The target is a glyoxalase/bleomycin resistance/dioxygenase family protein from Pseudomonadota.

Target sequence: MNLNTARVFVRDIAQARRFYAEAVGLAPHAQDLAHGWCVFNAGNCELVVEAVPADAPGDDQALVGRFTGLSFRVPDIHVAHQDLKARGVVFTAPPQRQFWGGTLATFRDPDGNEFQIVQRD

Starting nanobody, numbered sequentially rather than by an antibody scheme: DVQLVESGGGLVQPGGSLRLSCAASGFTYGLRGMGWFRQAPGKEREFIGAIDVILRFTYYADSEQGRFTISRDNSKNTLYLQMNSLRPEDTAVYYCAIRKPSSRGYGRPSDYAYWGQGTLVTVSS

Predicted structure:
């Protein structure tokens, strides 16, 4: 059993496509922006980005702007943090060493979805 | 907002074929999953099948016996239902629907948010 797909939900699919492709630097795999979705390669897993409009039913609304629990491994978190900030990615704080021996930083997409970058020792 | 319009229904003889179309417009939802249902007079809506355009698979009702094929034209935002070897018991109003992002299944009407008004298929001599 392998993790195949992570899903993230946004308000504006064109804005999100620019953020994940250009600011974060994920490789596009497939898209249909007219129909509100795009897909990025994320190693052996795909990140699927889907639009949910502001007037969607309540259980769909709760999908937007979450702490996703997803983290991207980077070889040098201080370089990655600097590069991502330069491209306009908003971080909640600088990279911080963790008690378990790794280093993390958290960033937000335009709709408040939160991801982390992680450097392992 | 979101509109779904089914077309291609009509009168057809037993053994015949028909292709239904579902055109989606005004869409701001992530249009990932779409499905076909039908409703014969006096019956509940019956699931036919659904497509997930990202995972590129089609899921059919357990009762489906290979006569129907679902496909999608991504360039035209159109869902199709190809129906072959039609029988009188296939007479029904055929509906397309858009699957909710929050749904965990494919086969229940509650898995779908937006519905078309339907297109009538009558199979009779």
């Amino acid at each position: 059993m392998n993790l195949n797909t992570a899903r993230v939900f946004v308000r504006d699919i064109a804005q999100a496509r620019r953020f994940y492709a250009e600011a974060v630097g994920l490789a596009p795999h497939a898209q249909d922006l007219a129909h509100g979705w795009c897909v990025f390669n994320a190693g052996n897993c795909e990140l699927v980005v889907e639009a949910v409009p502001a007037d969607a039913p309540g259980d769909d609304q709760a999908l937007v702007g979450r702490f996703t629990g997803l983290s991207f491994r980077v070889p040098d978190i201080h370089v990655a943090h600097q590069d991502l900030k330069a491209r306009g990615v908003v971080f909640t704080a600088p990279p911080q060493r963790q008690f378990w021996g790794g280093t993390l930083a958290t960033f937000r997409d335009p709709d408040g979805n939160e991801f982390q970058i992680v450097q392992r020792d | 907002d979101v509109q779904l319009v089914e077309s291609g229904g009509g009168l057809v003889q037993p053994g015949g074929s028909l292709r239904l179309s579902c055109a989606a417009s005004g869409f701001t939802y992530g249009l990932r999953g779409m499905g076909w249902f039908r409703q014969a007079p006096g019956k509940e809506r019956e699931f036919i099948g659904a497509i997930d355009v990202i995972l590129r698979f089609t899921y059919y009702a357990d009762s489906e016996q290979g006569r129907f094929t679902i496909s999608r034209d991504n360039s035209k935002n159109t869902l199709y239902l190809q129906m072959n070897s039609l029988r009188p018991e296939d007479t029904a109003v055929y509906y397309c629907a858009i699957r909710k992002p929050s749904s965990r299944g494919y086969g229940r009407p509650s898995d779908y948010a937006y519905w078309g008004q339907g297109t009538l298929v009558t199979v009779s001599s």

All structures and outcomes here are computational predictions, untested by experiment.

## Trial 1: S102D

The binder's CDR3 residue S102, which lies against target D59 and D60 and hydrogen-bonds to both, becomes aspartate. The edit is predicted to be harmful, so the starting design remains the parent sequence. The variant has no reliably modelled binding position, probably because the two target aspartates repel the added carboxylate.

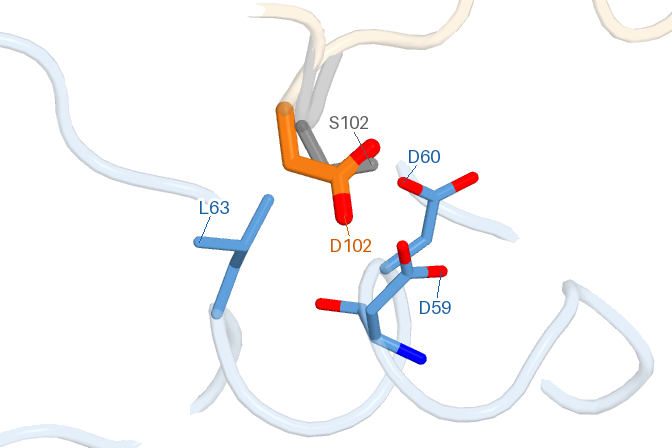
S102D is overlaid on the parent's pose, with the old side chain in gray, the new one in orange and target D59, D60 and L63 in blue. These views use one predicted model apiece and draw its polar contacts as dashes; the text goes by what most predictions agree on, which may be fewer bonds.

## Trial 2: Y114R

Arginine replaces Y114, a CDR3 residue with no consistent target contact. The variant is predicted to bind far better and becomes the parent sequence. R114 forms a salt bridge with target D55, while binder Y29 and K100 settle against target D60. The new charge pair is the likely source of the gain.

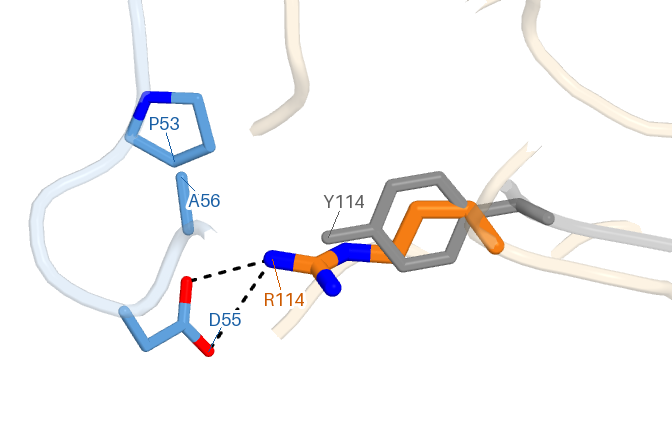
Y114R is shown with target P53, D55 and A56.

## Trial 3: Y29S

In CDR1, Y29 rests on target P53, A56 and D60 and hydrogen-bonds to D60. Shortening it to serine is expected to reduce affinity, and the edit is dropped. S29 only grazes the target, binder G30 shifts its backbone hydrogen bond from target A51 to H35, and binder I54 loses target V39 and V48. In this parent, the tyrosine's reach to D60 may help seat the nanobody.

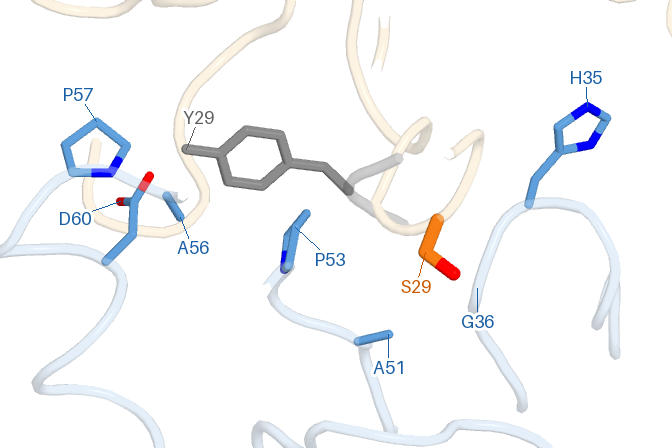
Y29S is shown with target H35, A51, P53, A56 and D60.

## Trial 4: P101Q

P101 in CDR3 sits against target F9 and D60, and its backbone hydrogen-bonds to target R7. Glutamine here is expected to enhance affinity and is carried forward. Q101 keeps the R7 bond, touches target V52, and adds hydrogen bonds to target E50, D60 and the A51 backbone. Binder Y29 leaves target A56 and D60 for I13, G36 and A51. The benefit plausibly comes from hydrogen-bond donors that proline lacks, in both backbone and side chain.

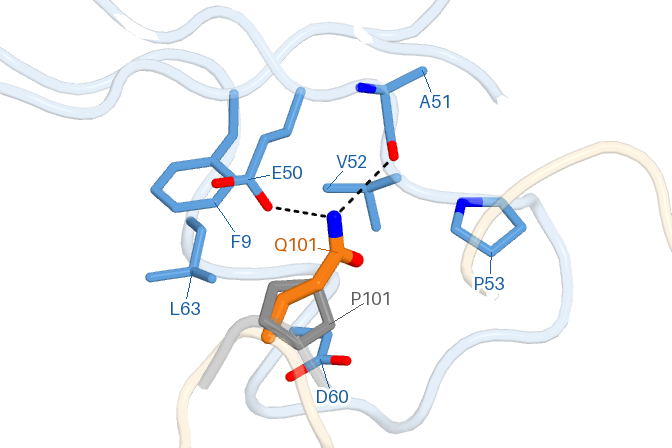
P101Q is shown with target F9, E50, A51, V52 and D60.

## Trial 5: Y29Q

Binder Y29, now lying against target I13, H35, G36, A51 and P53, becomes glutamine. The edit is predicted to be harmless, but brings no gain and is not kept. Q29 still meets H35 and G36, and a hydrogen bond to the target L33 backbone may offset the lost ring packing.

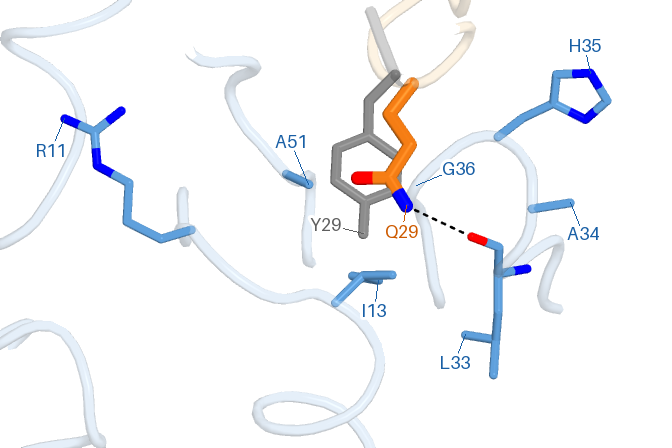
Y29Q is shown with target I13, L33, H35 and G36.

## Trial 6: I54V

CDR2 residue I54, which leans on target W37, is trimmed to valine. Predicted binding is about the same, and the parent sequence stands. V54 also reaches W37, suggesting that either branched hydrophobic side chain suits this aromatic surface.

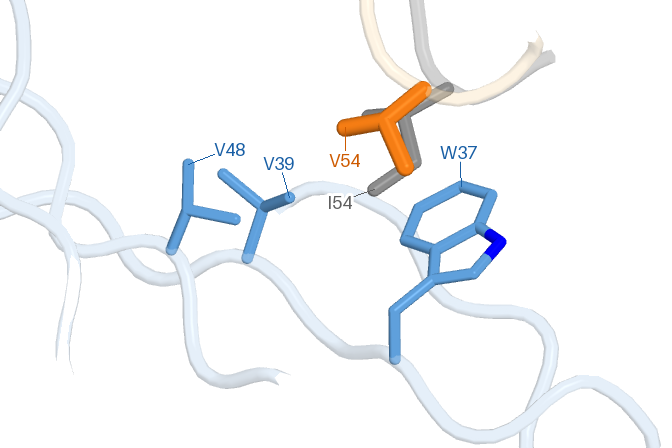
I54V is shown with target W37, V39 and V48.

## Trial 7: F27E

Glutamate replaces F27, a CDR1 residue that only brushes target H35. This edit is predicted to be helpful and joins the parent sequence. E27 lies against target P53, and binder T28 gains a hydrogen bond to the target A34 backbone. Binder D1 and A113 also meet target D55 and P57, respectively. Since E27 forms no salt bridge with the target, the gain may reflect a better overall fit.

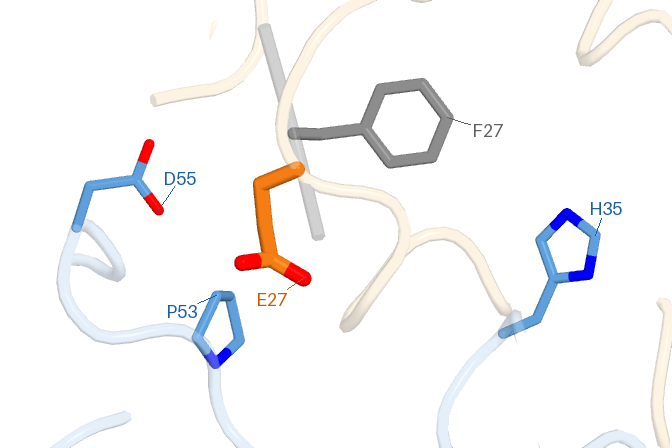
F27E is shown with target H35, P53 and D55.

## Trial 8: Y29W

Binder Y29, still against target I13, H35, G36, A51 and P53, is enlarged to tryptophan. The variant is predicted to bind worse and is set aside. W29 makes only glancing contacts, although binder N74 now reaches target H35. The larger ring probably fits poorly in the space that tyrosine occupies.

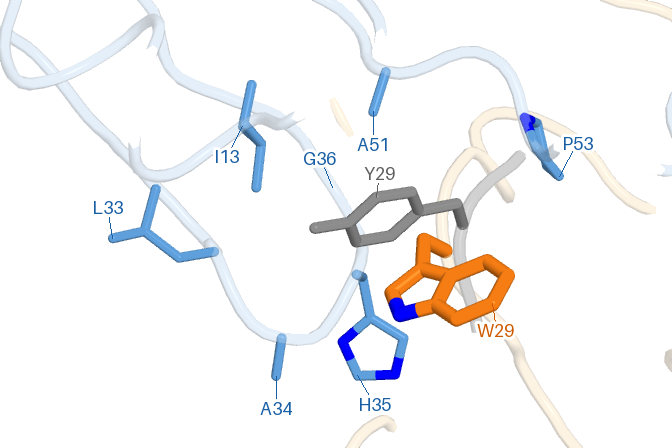
Y29W is shown with target I13, A34, H35, G36 and P53.

## Trial 9: T28Q

T28 in CDR1, hydrogen-bonded to the target A34 backbone, becomes glutamine. Affinity is expected to stay level, and threonine is retained. Q28 loses the bond and merely skims target A34 and H35, which suggests that the bond contributes little.

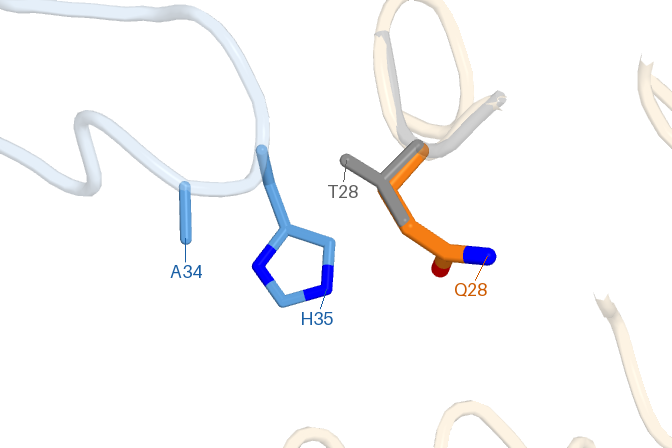
T28Q is shown with target A34 and H35.

## Trial 10: Q101P

Binder Q101 hydrogen-bonds to target R7, E50, A51 and D60 and touches V52. Restoring proline is expected to reduce affinity sharply, so glutamine stays. P101 keeps the R7 bond and rests on target F9 and D60, but loses the other hydrogen bonds. Its binder neighbors K100 and S102 also lose packing against target P57 and D60, respectively. Proline's nonpolar contacts apparently cannot replace the polar network.

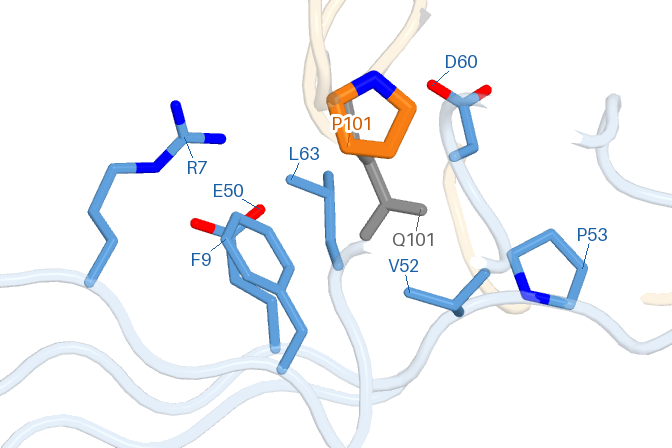
Q101P is shown with target R7, F9, E50, V52 and D60.

## Trial 11: S102D

Aspartate again replaces binder S102, which still hydrogen-bonds to target D59 and D60. The variant is predicted to bind far worse than the current parent sequence and is discarded. Once more, no dependable binding arrangement emerges, consistent with charge repulsion that the edits adopted elsewhere cannot overcome.

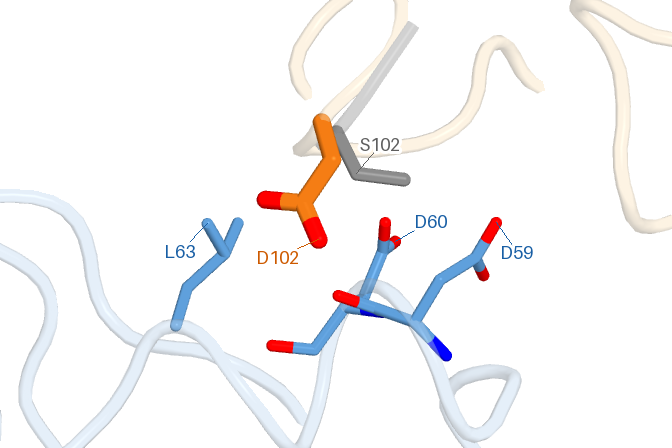
S102D is overlaid on the parent's pose beside target D59, D60 and L63.

## Trial 12: Y29S

Serine is retried in place of binder Y29, which contacts target I13, H35, G36, A51 and P53. This time the edit is predicted to be harmless, though it is not adopted. S29 again touches the target only lightly. The contrast with trial 3 may arise because tyrosine no longer bonds to target D60, and binder Q101 now helps anchor that region.

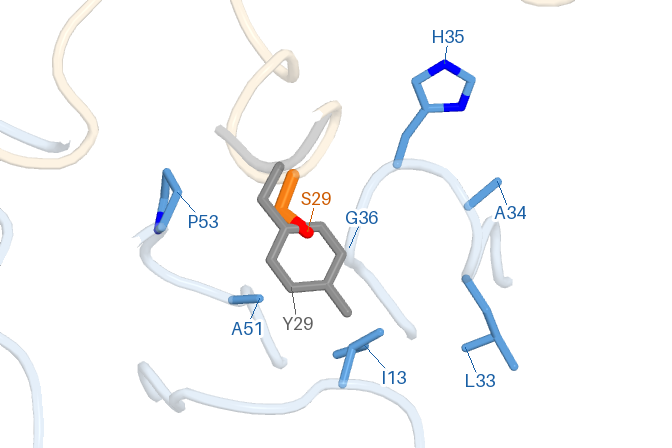
Y29S is shown with target I13, H35, G36, A51 and P53.

## Trial 13: Q101Y

Tyrosine replaces binder Q101, whose side chain bonds to target E50 and the A51 backbone. Worse binding is predicted, and the parent sequence is unchanged. Y101 preserves the bonds to target R7, A51 and D60 and packs broadly, including against F9, V52 and P53. The added packing seemingly fails to make up for the missing E50 bond and for binder S102's lost packing against D60.

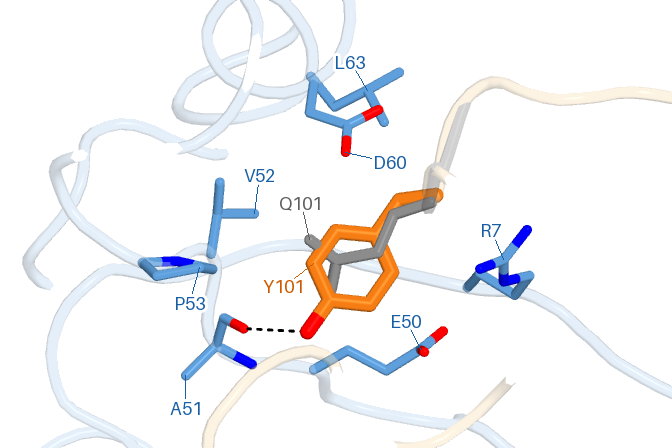
Q101Y is shown with target R7, E50, A51, V52, P53 and D60.

## Trial 14: Q101R

Binder Q101, with the same links to target E50 and A51, next becomes arginine. The edit is predicted to be very harmful and is rejected. R101 forms a salt bridge with target D60 but loses both links, and CDR1 contacts rearrange. Hydrogen-bond geometry appears to matter more here than complementary charge.

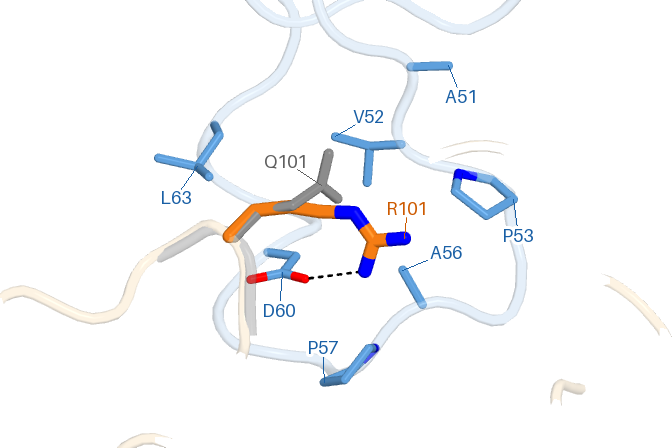
Q101R is shown with target A51, V52, P53 and D60.

## Trial 15: R114K

Lysine replaces binder R114, the salt-bridge partner of target D55. No appreciable change in affinity is expected, and arginine remains. K114 maintains the bridge and adds a hydrogen bond to the D55 backbone, suggesting that positive charge is the main requirement.

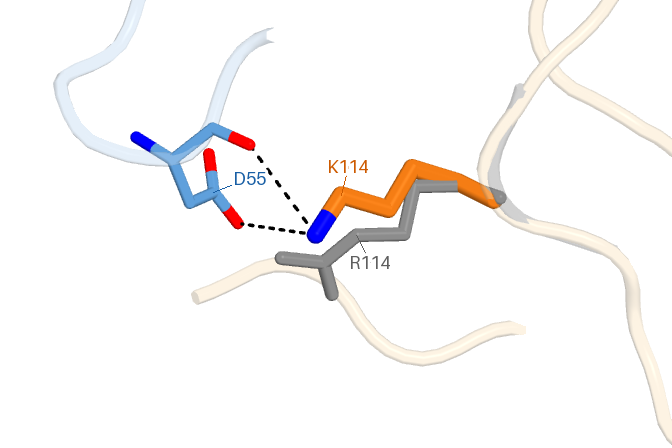
R114K is shown with target D55.

## Trial 16: A113T

CDR3 residue A113, in contact with target P57, becomes threonine. The variant is predicted to bind about as well as the parent sequence, which is retained. T113 still meets P57, and binder R32 gains packing against target E50. The site seems to accommodate the extra bulk without benefiting from it.

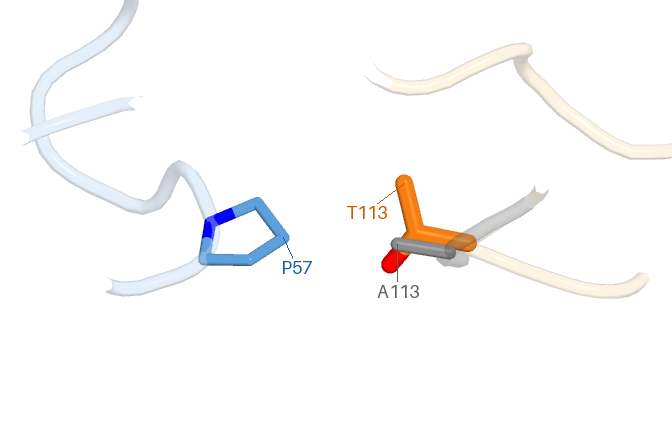
A113T is shown with target P57.

## Trial 17: Y29K

Lysine replaces binder Y29, whose ring contacts target I13, H35, G36, A51 and P53. The edit is expected to reduce affinity and is not kept. K29 retains only H35 and G36. Because serine is tolerated in the same parent with even less packing, the contacts alone do not explain this result.

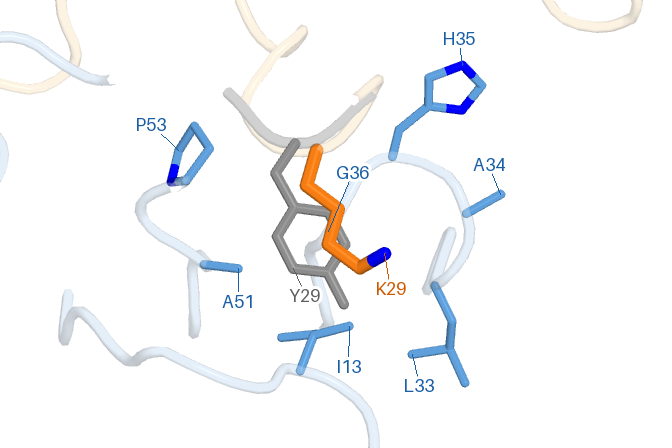
Y29K is shown with target I13, H35, G36, A51 and P53.

## Final design and target preferences

The highest-ranked design carries F27E/P101Q/Y114R. Its interface is modelled with confidence, and it is predicted to bind far better than the starting nanobody.

Final sequence: DVQLVESGGGLVQPGGSLRLSCAASGETYGLRGMGWFRQAPGKEREFIGAIDVILRFTYYADSEQGRFTISRDNSKNTLYLQMNSLRPEDTAVYYCAIRKQSSRGYGRPSDYARWGQGTLVTVSS

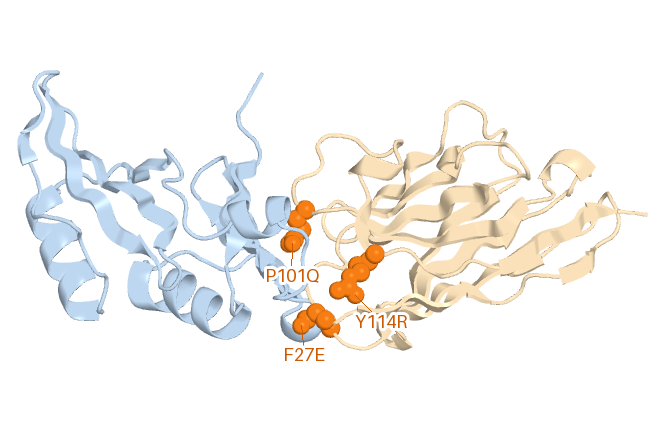
The final complex is shown with the target in pale blue, the binder in pale orange and the F27E/P101Q/Y114R side chains as orange spheres.

The predictions favor a CDR3 matched to the target's acidic residues. Binder position 101 does best with glutamine, which bonds to target E50 and A51 through its side chain and to R7 and D60 through its backbone. A small, neutral serine at binder 102 suits target D59 and D60, and either arginine or lysine at binder 114 suits target D55. Binder R32 and K100 form further salt bridges with target E50 and D59, although no trial tests their importance.

Around this core, the predictions prefer glutamate to phenylalanine at binder position 27. They accept isoleucine or valine at 54, threonine or glutamine at 28, and alanine or threonine at 113. In parents carrying Q101, position 29 tolerates tyrosine, glutamine or serine.

The binder edits expected to cost the most affinity are aspartate at 102 and proline or arginine at 101. Tyrosine at 101 or 114 and tryptophan or lysine at 29 are also disfavored.